# Supplementary Note: Stepwise Redesign of a Minibinder Against the Chaperone SycN

W88 is the most distinctive residue of this site: a broad, greasy tryptophan on a strand of the target, with two arginines, R85 and R90, close by in sequence. The target is SycN, a type III secretion chaperone from Verrucomicrobiaceae. Beside the strand lies a helix bearing E64, C67, A68, L71 and E72, followed by a loop with H75 and Y76. E42 sits on another strand. The site therefore mixes hydrophobic surface with charges of both signs.

The binder is an 87-residue minibinder that meets this surface with its first strand, its second helix and the loops around them. Every structure and every change in binding described here was computed by a model; none was measured at the bench.

Target sequence: MTSLFDETLAEFGRSIGMEGLALRENNALMLDMQRLGTLAVELIGERSEDVSISLIRQIETPDESACARLLELCHYRAPAPFPARVGWTRSGQLLFAVRMDGYLFTLPNMHQALDWLTSLHDQSSTFVRSA

Starting binder sequence: MSEEEENRELLRRLKDRVASGKPGFEPGPPSEQWYVLLDFVPKNKRLIKILGRLMYRLVRAEDPEEAERIARETIEELEEAIEEIES

Co-folded model of the target and the binder:
Amino acid sequence: MTSLFDETLAEFGRSIGMEGLALRENNALMLDMQRLGTLAVELIGERSEDVSISLIRQIETPDESACARLLELCHYRAPAPFPARVGWTRSGQLLFAVRMDGYLFTLPNMHQALDWLTSLHDQSSTFVRSA
Amino acid sequence: MSEEEENRELLRRLKDRVASGKPGFEPGPPSEQWYVLLDFVPKNKRLIKILGRLMYRLVRAEDPEEAERIARETIEELEEAIEEIES
Repeated sequence: MTSLFDETLAEFGRSIGMEGLALRENNALMLDMQRLGTLAVELIGERSEDVSISLIRQIETPDESACARLLELCHYRAPAPFPARVGWTRSGQLLFAVRMDGYLFTLPNMHQALDWLTSLHDQSSTFVRSA
Repeated sequence: MSEEEENRELLRRLKDRVASGKPGFEPGPPSEQWYVLLDFVPKNKRLIKILGRLMYRLVRAEDPEEAERIARETIEELEEAIEEIES
């Protein structure tokens, strides 16, 4: 039997032309979305019941003012579809992420989250430079 | 939530992450060991600047020990700034 989470992932894969999308044994999936960046979907939390959706792009290391502006993108926006977080990977890539309860992980919400994360990255491109 | 409550919530969250051994880090994608995420961004511009410097320094940190030291120093800076704002 396939869980609702597994079915949503499979449906998302089909919607972007990819069959067989599934989490690996480490409860995570990473997918190169060519022009959008690297998409990561992870089960998180103590009981692996929450979903983290991240979009990652390589950028040139920002200066202090750019870091402050990145933070403002996440707090300045009045009710976004999802509260977003900003950060960096260990290797210095820019990351925006949303977290949702597992019961909210549906195909429409996945697409909305991806669109939102893409928008945040696109907005950031006016003051951070792609690498 | 009042601005004072927001500022104290920011400080509480950052302290909790440092105490858990994850100073601003969460488990990230499988290809990464750790990354920096901030769950809460206050409205006060002085605090935003301090957090911007935190992120700037963490991106340049060479190891987790340096990252922890940076986060602890930033907590002290935030405490001082919040006290001054409230006075």

Each step altered the current lead, and a swap was carried forward only if the result was predicted to bind better.

## D63Y

This swap put tyrosine in place of aspartate in a binder loop. Versus the starting design, the D63Y variant was probably an equally good binder, and the start remained the current lead. D63 had no steady contact with the target, and neither did Y63. Elsewhere, V41 gained a backbone hydrogen bond to target H75 while L37 lost its packing against R85. A side chain that stays clear of the target would be expected to matter little.

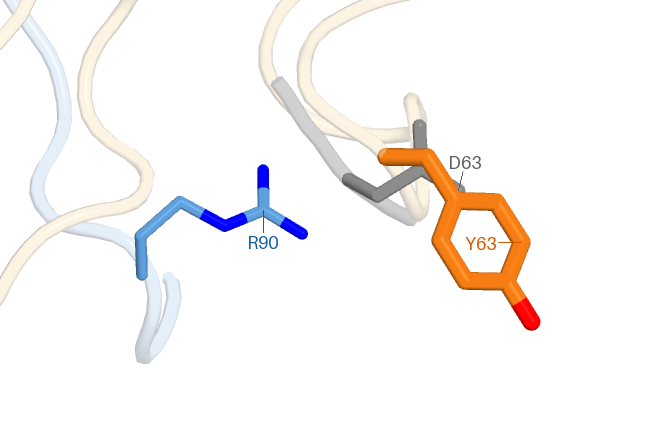
Close-up of D63Y near target R90, with the old side chain in gray, the new one in orange and target residues in blue. Each close-up shows one of several predicted models, with close polar atoms joined by dashes; some don't hold up in repeat predictions, and the text doesn't count them.

## G28H/G52Y

Two glycines were replaced together, G28 in a loop and G52 in helix 2. The interface after G28H/G52Y was plausibly far less stable, and the lead was unchanged. G28 had made no steady contact; G52 had lain lightly against target C67, A68 and L71. Neither new side chain could be placed with confidence. Tyrosine is far bulkier than glycine, so crowding against the target helix is a possible cause, but the two swaps were not tested apart.

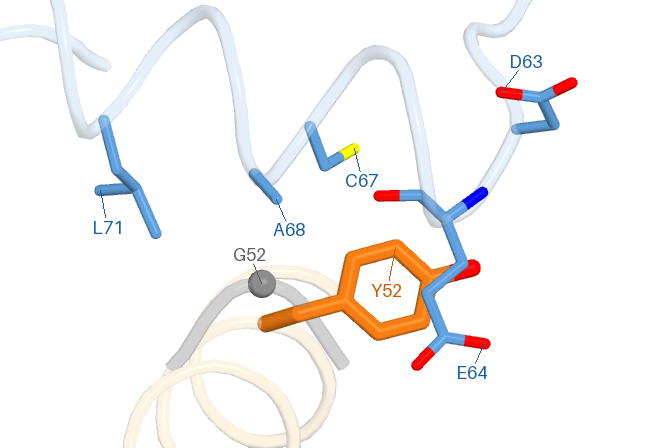
Close-up of G52Y, with target residues D63, E64, C67, A68 and L71.

## P29F

Here a loop proline became phenylalanine. Binding-wise, the P29F variant was predicted to be improved, and it became the current lead. P29 had only grazed target E42, whereas the backbone of F29 formed a hydrogen bond to that residue. Binder F40 also came to rest against Y76. The new hydrogen bond probably helped, with the larger hydrophobic side chain as a possible second contributor.

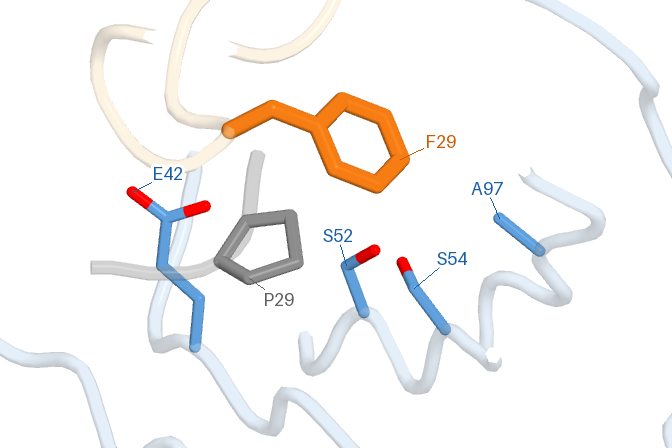
Close-up of P29F, the old binder laid onto the new pose, with target residues E42, S52, S54 and A97.

## L37Y/V59I

This step paired L37Y in strand 1 with V59I in helix 2. Versus the current lead, the L37Y/V59I variant was probably the stronger binder, and both swaps were carried forward. L37 had no steady contact in that lead; Y37 lay against target R85. V59 had touched W88, and I59 reached both W88 and P62, although M55 lost its own contact with W88. Isoleucine's extra carbon plausibly added hydrophobic contact, but the pair leaves the credit undivided.

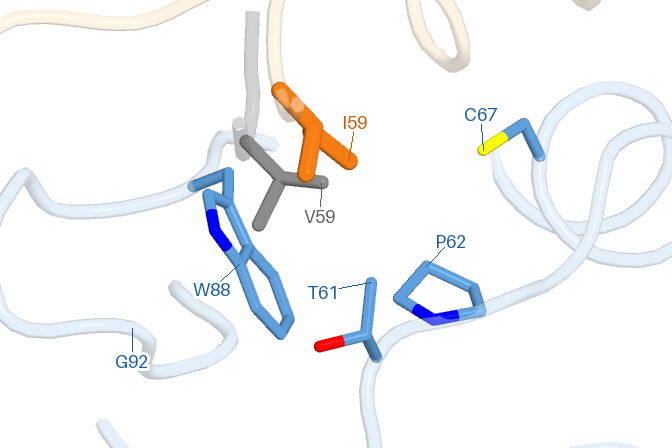
Close-up of V59I, with target residues T61, P62, C67, W88 and G92.

## P42Y

A loop proline near target H75 was changed to tyrosine. The interface after P42Y was plausibly less stable, so the lead stood. P42 had made only slight contact with H75, and Y42 packed against it more fully. The whole pose shifted, however, and the salt bridge between binder E26 and target R85 was lost, along with F29's contact with A28. The bulkier ring probably won its local contact at the expense of the wider fit.

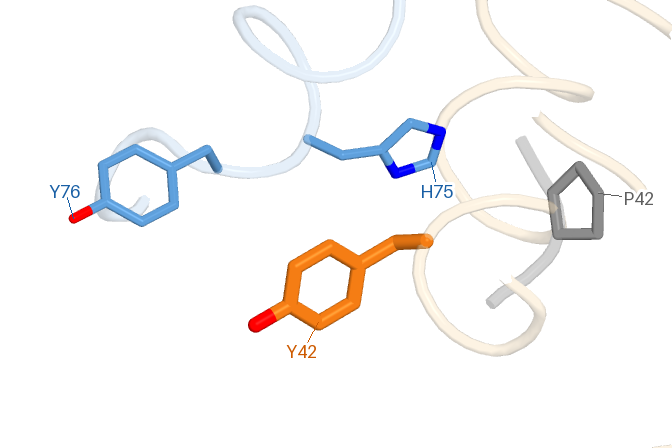
Close-up of P42Y, the old binder laid onto the new pose, with target residues H75 and Y76.

## M55V

This swap shortened a hydrophobic side chain in helix 2. Binding-wise, the M55V variant was predicted to be essentially unchanged, and the lead was kept. M55 had rested on target C67; V55 touched C67 and W88. Backbone hydrogen bonds appeared from V36 to W88 and from A61 to R90, while the E26–R85 salt bridge, Y35's contact with W88 and I59's contact with P62 disappeared. Valine is smaller but still hydrophobic, which may be why the gains and losses roughly balanced.

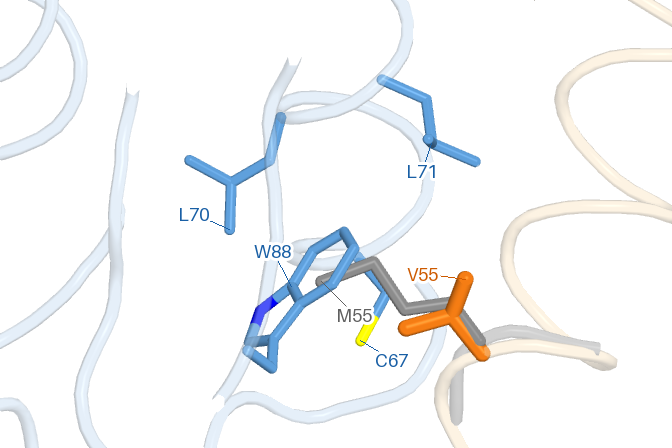
Close-up of M55V, with target residues C67, L70, L71 and W88.

## E26N/F40H

Two loop residues changed together: E26 to asparagine and F40 to histidine. Versus the current lead, the E26N/F40H variant was probably an equally good binder, and the lead stayed in place. E26 had formed a salt bridge with target R85, and F40 had packed against Y76; neither replacement kept a steady contact. F29 also lost its contacts with A28, M30 and A40. With so much given up, a drop in predicted binding might have been expected, so the contacts do not explain the result.

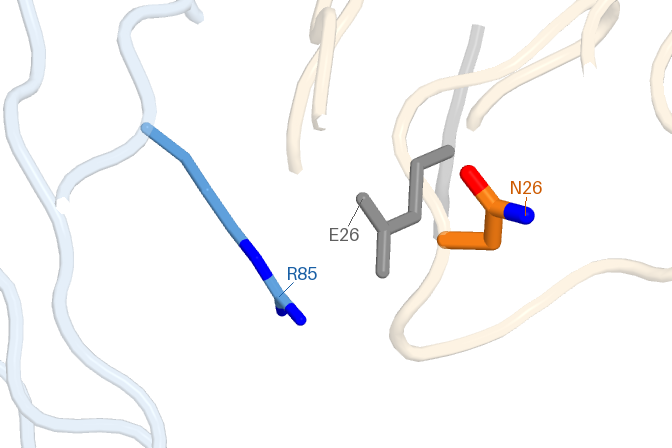
Close-up of E26N, with target residue R85.

## V36D

In strand 1, a valine gave way to aspartate. The interface after V36D was plausibly as stable as before, and the lead did not change. V36 had lightly touched target V86, G87 and W88. D36 instead formed a salt bridge with R85, but Y37 lost its packing on that same arginine. The attraction between opposite charges probably offset the contact given up.

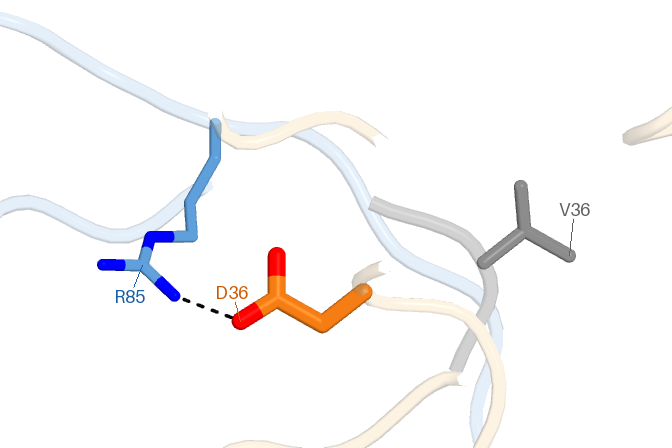
Close-up of V36D, with target residue R85.

## P42T

Proline 42, in the loop near target H75, was replaced by threonine. Binding-wise, the P42T variant was predicted to be about the same, and the lead was retained. T42 brushed H75 much as P42 had, though V41 lost its own packing against that histidine. Threonine is small, unlike the tyrosine tried here earlier, and probably fitted without disturbing the pose.

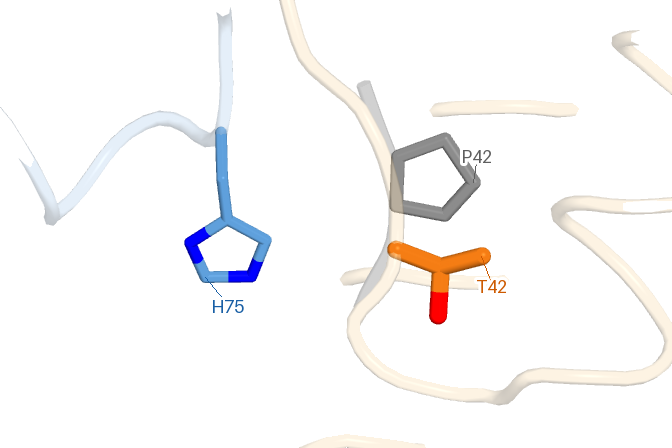
Close-up of P42T, with target residue H75.

## Y37F

This strand 1 swap removed only tyrosine's hydroxyl. Versus the current lead, the Y37F variant was probably an equally good binder, and Y37 was kept. Y37 had packed against target R85, whereas F37 lay against V86, G87 and L95. F29 lost its contacts with A28, M30 and A40. The aromatic ring appears to matter more than the hydroxyl at this position.

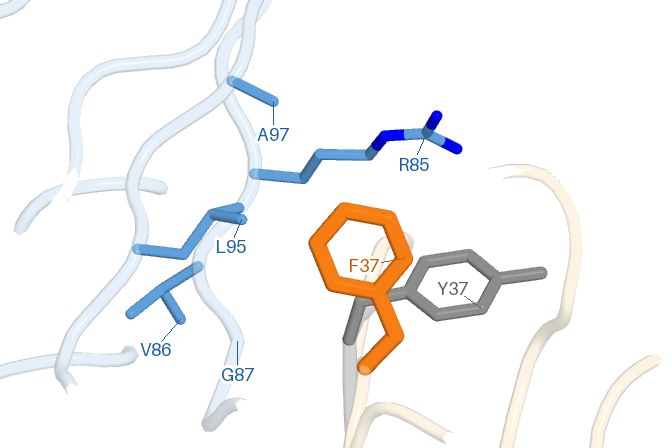
Close-up of Y37F, with target residues R85, V86, G87, L95 and A97.

## M55T

Methionine 55, in helix 2, was changed to threonine. The interface after M55T was plausibly far less stable, and M55 stayed in the lead. M55 had contacted target C67; T55 touched both C67 and W88, as valine had, and the E26–R85 salt bridge was again lost. Threonine is close to valine in size but carries a polar hydroxyl, so the likely penalty is polarity in a hydrophobic setting.

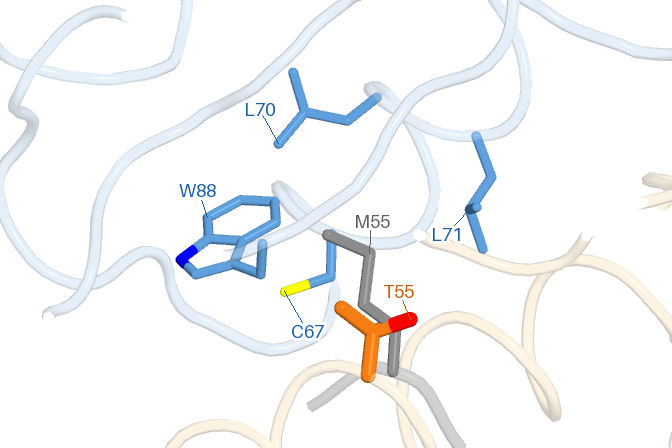
Close-up of M55T, with target residues C67, L70, L71 and W88.

## Y35K

A strand 1 tyrosine near target W88 was replaced by lysine. Binding-wise, the Y35K variant was predicted to be improved, and it became the current lead. Y35 had packed against target G87 and W88. K35 packed against R90 and made a backbone-to-backbone hydrogen bond with W88; Q33 gained one with R90, and V36 another with W88. W34 also reached L95, while the E26–R85 salt bridge and F29's contact with A40 were lost. The fuller strand pairing probably explains the gain, since lysine and arginine carry like charges.

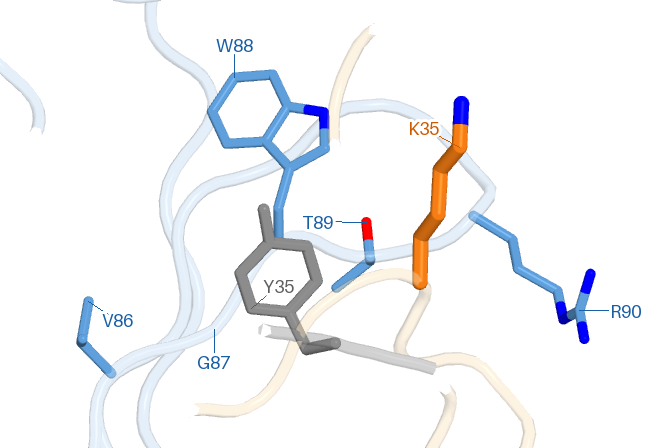
Close-up of Y35K, with target residues V86, G87, W88, T89 and R90.

## V41H

Here a loop valine became histidine. Versus the current lead, the V41H variant was probably an equally good binder, and V41 remained. V41 had packed against target L71 and H75 and paired through its backbone with Y76. The H41 side chain instead made hydrogen bonds to the backbone of C74 and A84. E26 and D39 both gained salt bridges with R85. Polar contacts probably made up for the hydrophobic ones lost.

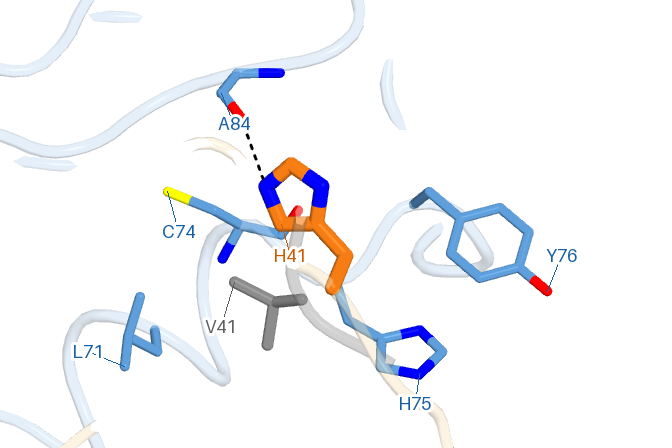
Close-up of V41H, with target residues L71, C74, H75, Y76 and A84.

## S31R/P42N

Two loop swaps were made together, S31R and P42N. The interface after S31R/P42N was plausibly as stable as before, and neither swap was carried forward. S31 had formed a hydrogen bond to target E42, but R31 found no steady contact despite its opposite charge. N42 grazed H75, as P42 had. V41 lost L71 and its backbone bond with Y76, while M55 gained V86 and Y56 gained C67. These gains may have covered the losses.

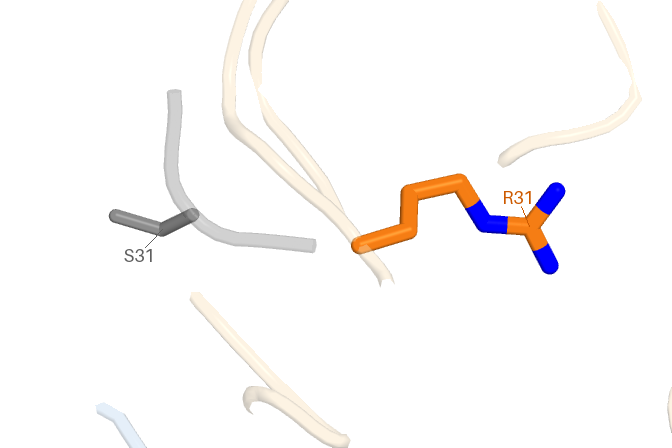
Close-up of S31R, the old binder laid onto the new pose, with no target residue close enough to be drawn.

## I59L

This helix 2 swap kept the side chain's size but changed its branching. Binding-wise, the I59L variant was predicted to be severely impaired, and I59 was retained. I59 had packed against target P62 and W88; L59 kept both and added G92. Farther away, Q33 lost its backbone bond with R90, W34 lost L95 and K35 lost R90. The different shape of leucine probably disturbed the fit beyond its own position.

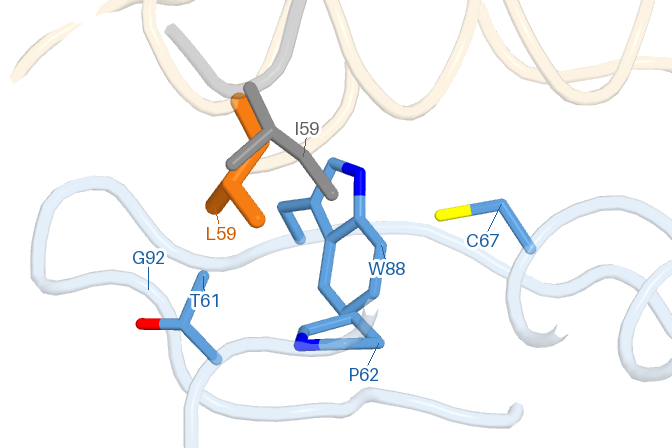
Close-up of I59L, with target residues T61, P62, C67, W88 and G92.

## K35E

At position 35, lysine was exchanged for glutamate, reversing the charge. Versus the current lead, the K35E variant was probably the weaker binder, and K35 stayed. K35 had packed against target R90 and bonded through its backbone with W88; E35 only skimmed G87. The pose shifted, and the backbone bonds from Q33 to R90 and V36 to W88 vanished too. Glutamate might have been expected to attract R90, so lost strand pairing is the likelier explanation.

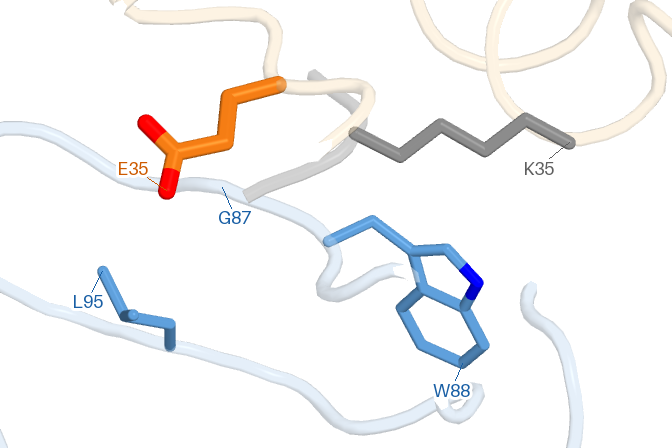
Close-up of K35E, the old binder laid onto the new pose, with target residues G87, W88 and L95.

## I59V

Isoleucine 59 was trimmed to valine. The interface after I59V was plausibly far less stable, and the lead was unchanged. I59 had touched target P62 and W88, but V59 kept only W88. The pose shifted, and the backbone bonds from Q33 to R90 and K35 to W88 were lost, although F29 gained L95 and W34 exchanged L95 for R90. Losing one carbon probably left the contact at P62 unfilled.

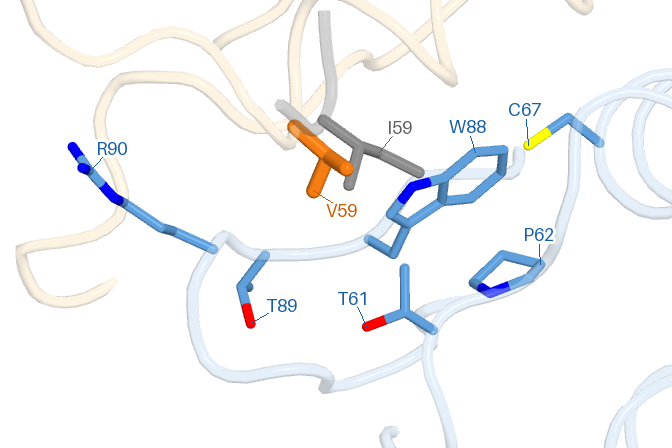
Close-up of I59V, with target residues T61, P62, C67, W88, T89 and R90.

## D39V

This loop swap replaced a negatively charged aspartate with valine. Binding-wise, the D39V variant was predicted to be impaired, and D39 was kept. Both residues packed against target R85, and no other contact changed. Valine cannot offer the arginine an opposite charge, which probably accounts for the drop.

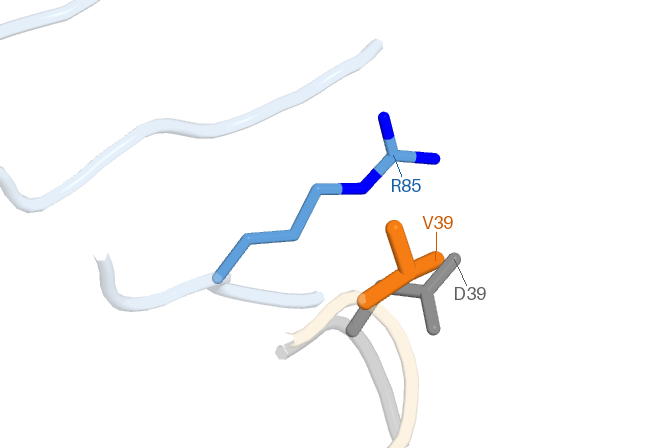
Close-up of D39V, with target residue R85.

## L38F

In strand 1, leucine 38 became phenylalanine. Versus the current lead, the L38F variant was probably the stronger binder, and it became the new lead. Both side chains packed against target L71, and both residues paired through the backbone with V86. In addition, P30 reached N27 and M55 reached L71. Phenylalanine's larger hydrophobic surface probably suits this patch better.

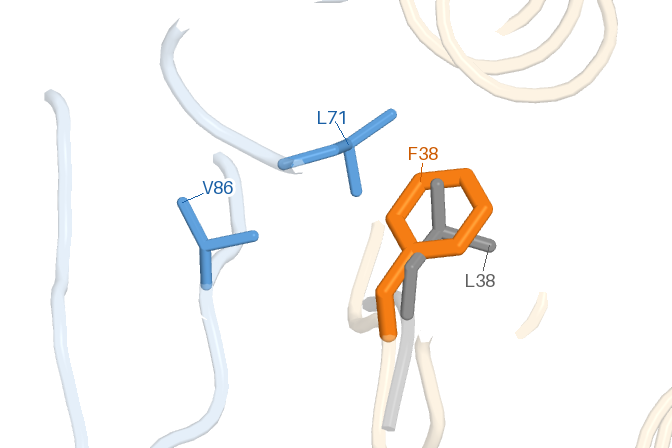
Close-up of L38F, with target residues L71 and V86.

## The final design

The L38F variant was the overall best, and it was predicted to bind far better than the start. It carries five changes: P29F, Y35K, L37Y, L38F and V59I.

Final binder sequence: MSEEEENRELLRRLKDRVASGKPGFEPGFPSEQWKVYFDFVPKNKRLIKILGRLMYRLIRAEDPEEAERIARETIEELEEAIEEIES

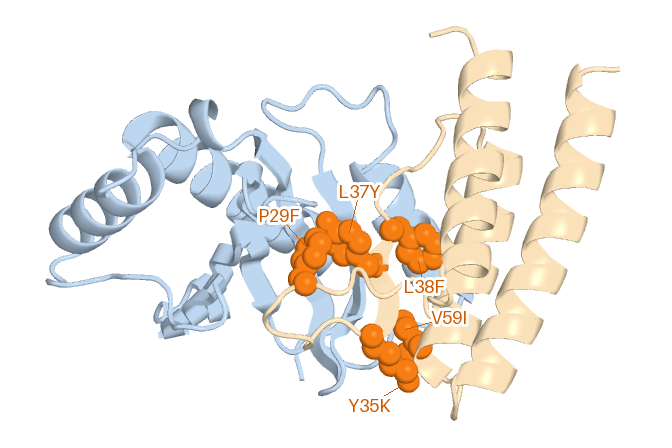
The whole final complex, with the target in pale blue, the binder in pale orange and the side chains that differ from the start as orange spheres.

## What this target wants from a binder

The predictions favor a binder strand paired with the target's V86–R90 stretch. At position 35, lysine was favored over tyrosine and glutamate, apparently because it came with fuller backbone pairing rather than through charge. Position 38 favors a large hydrophobic residue, phenylalanine over leucine, against L71. Position 37 accepts tyrosine or phenylalanine; its gain over leucine arrived together with V59I and remains unproven alone.

On helix 2, position 59 should be isoleucine, facing P62 and W88, since both leucine and valine were predicted to be much worse in the later lead. Position 55, against C67, should stay hydrophobic: methionine and valine ranked alike, while threonine ranked far lower.

In the loops, phenylalanine at 29 is favored near E42, and aspartate at 39 suits R85 better than valine. Position 42 is best kept small, because tyrosine was predicted to weaken binding, whereas threonine, and asparagine alongside S31R, made little difference. Positions 36 and 41 tolerated both hydrophobic and polar residues.

The main things to avoid are polarity at 55, altered shape at 59 and bulk at 42. Replacing G28 and G52 together also looks costly, though which glycine matters is unresolved. A new local contact is not enough by itself: several swaps gained one while the predicted binding stayed level or fell.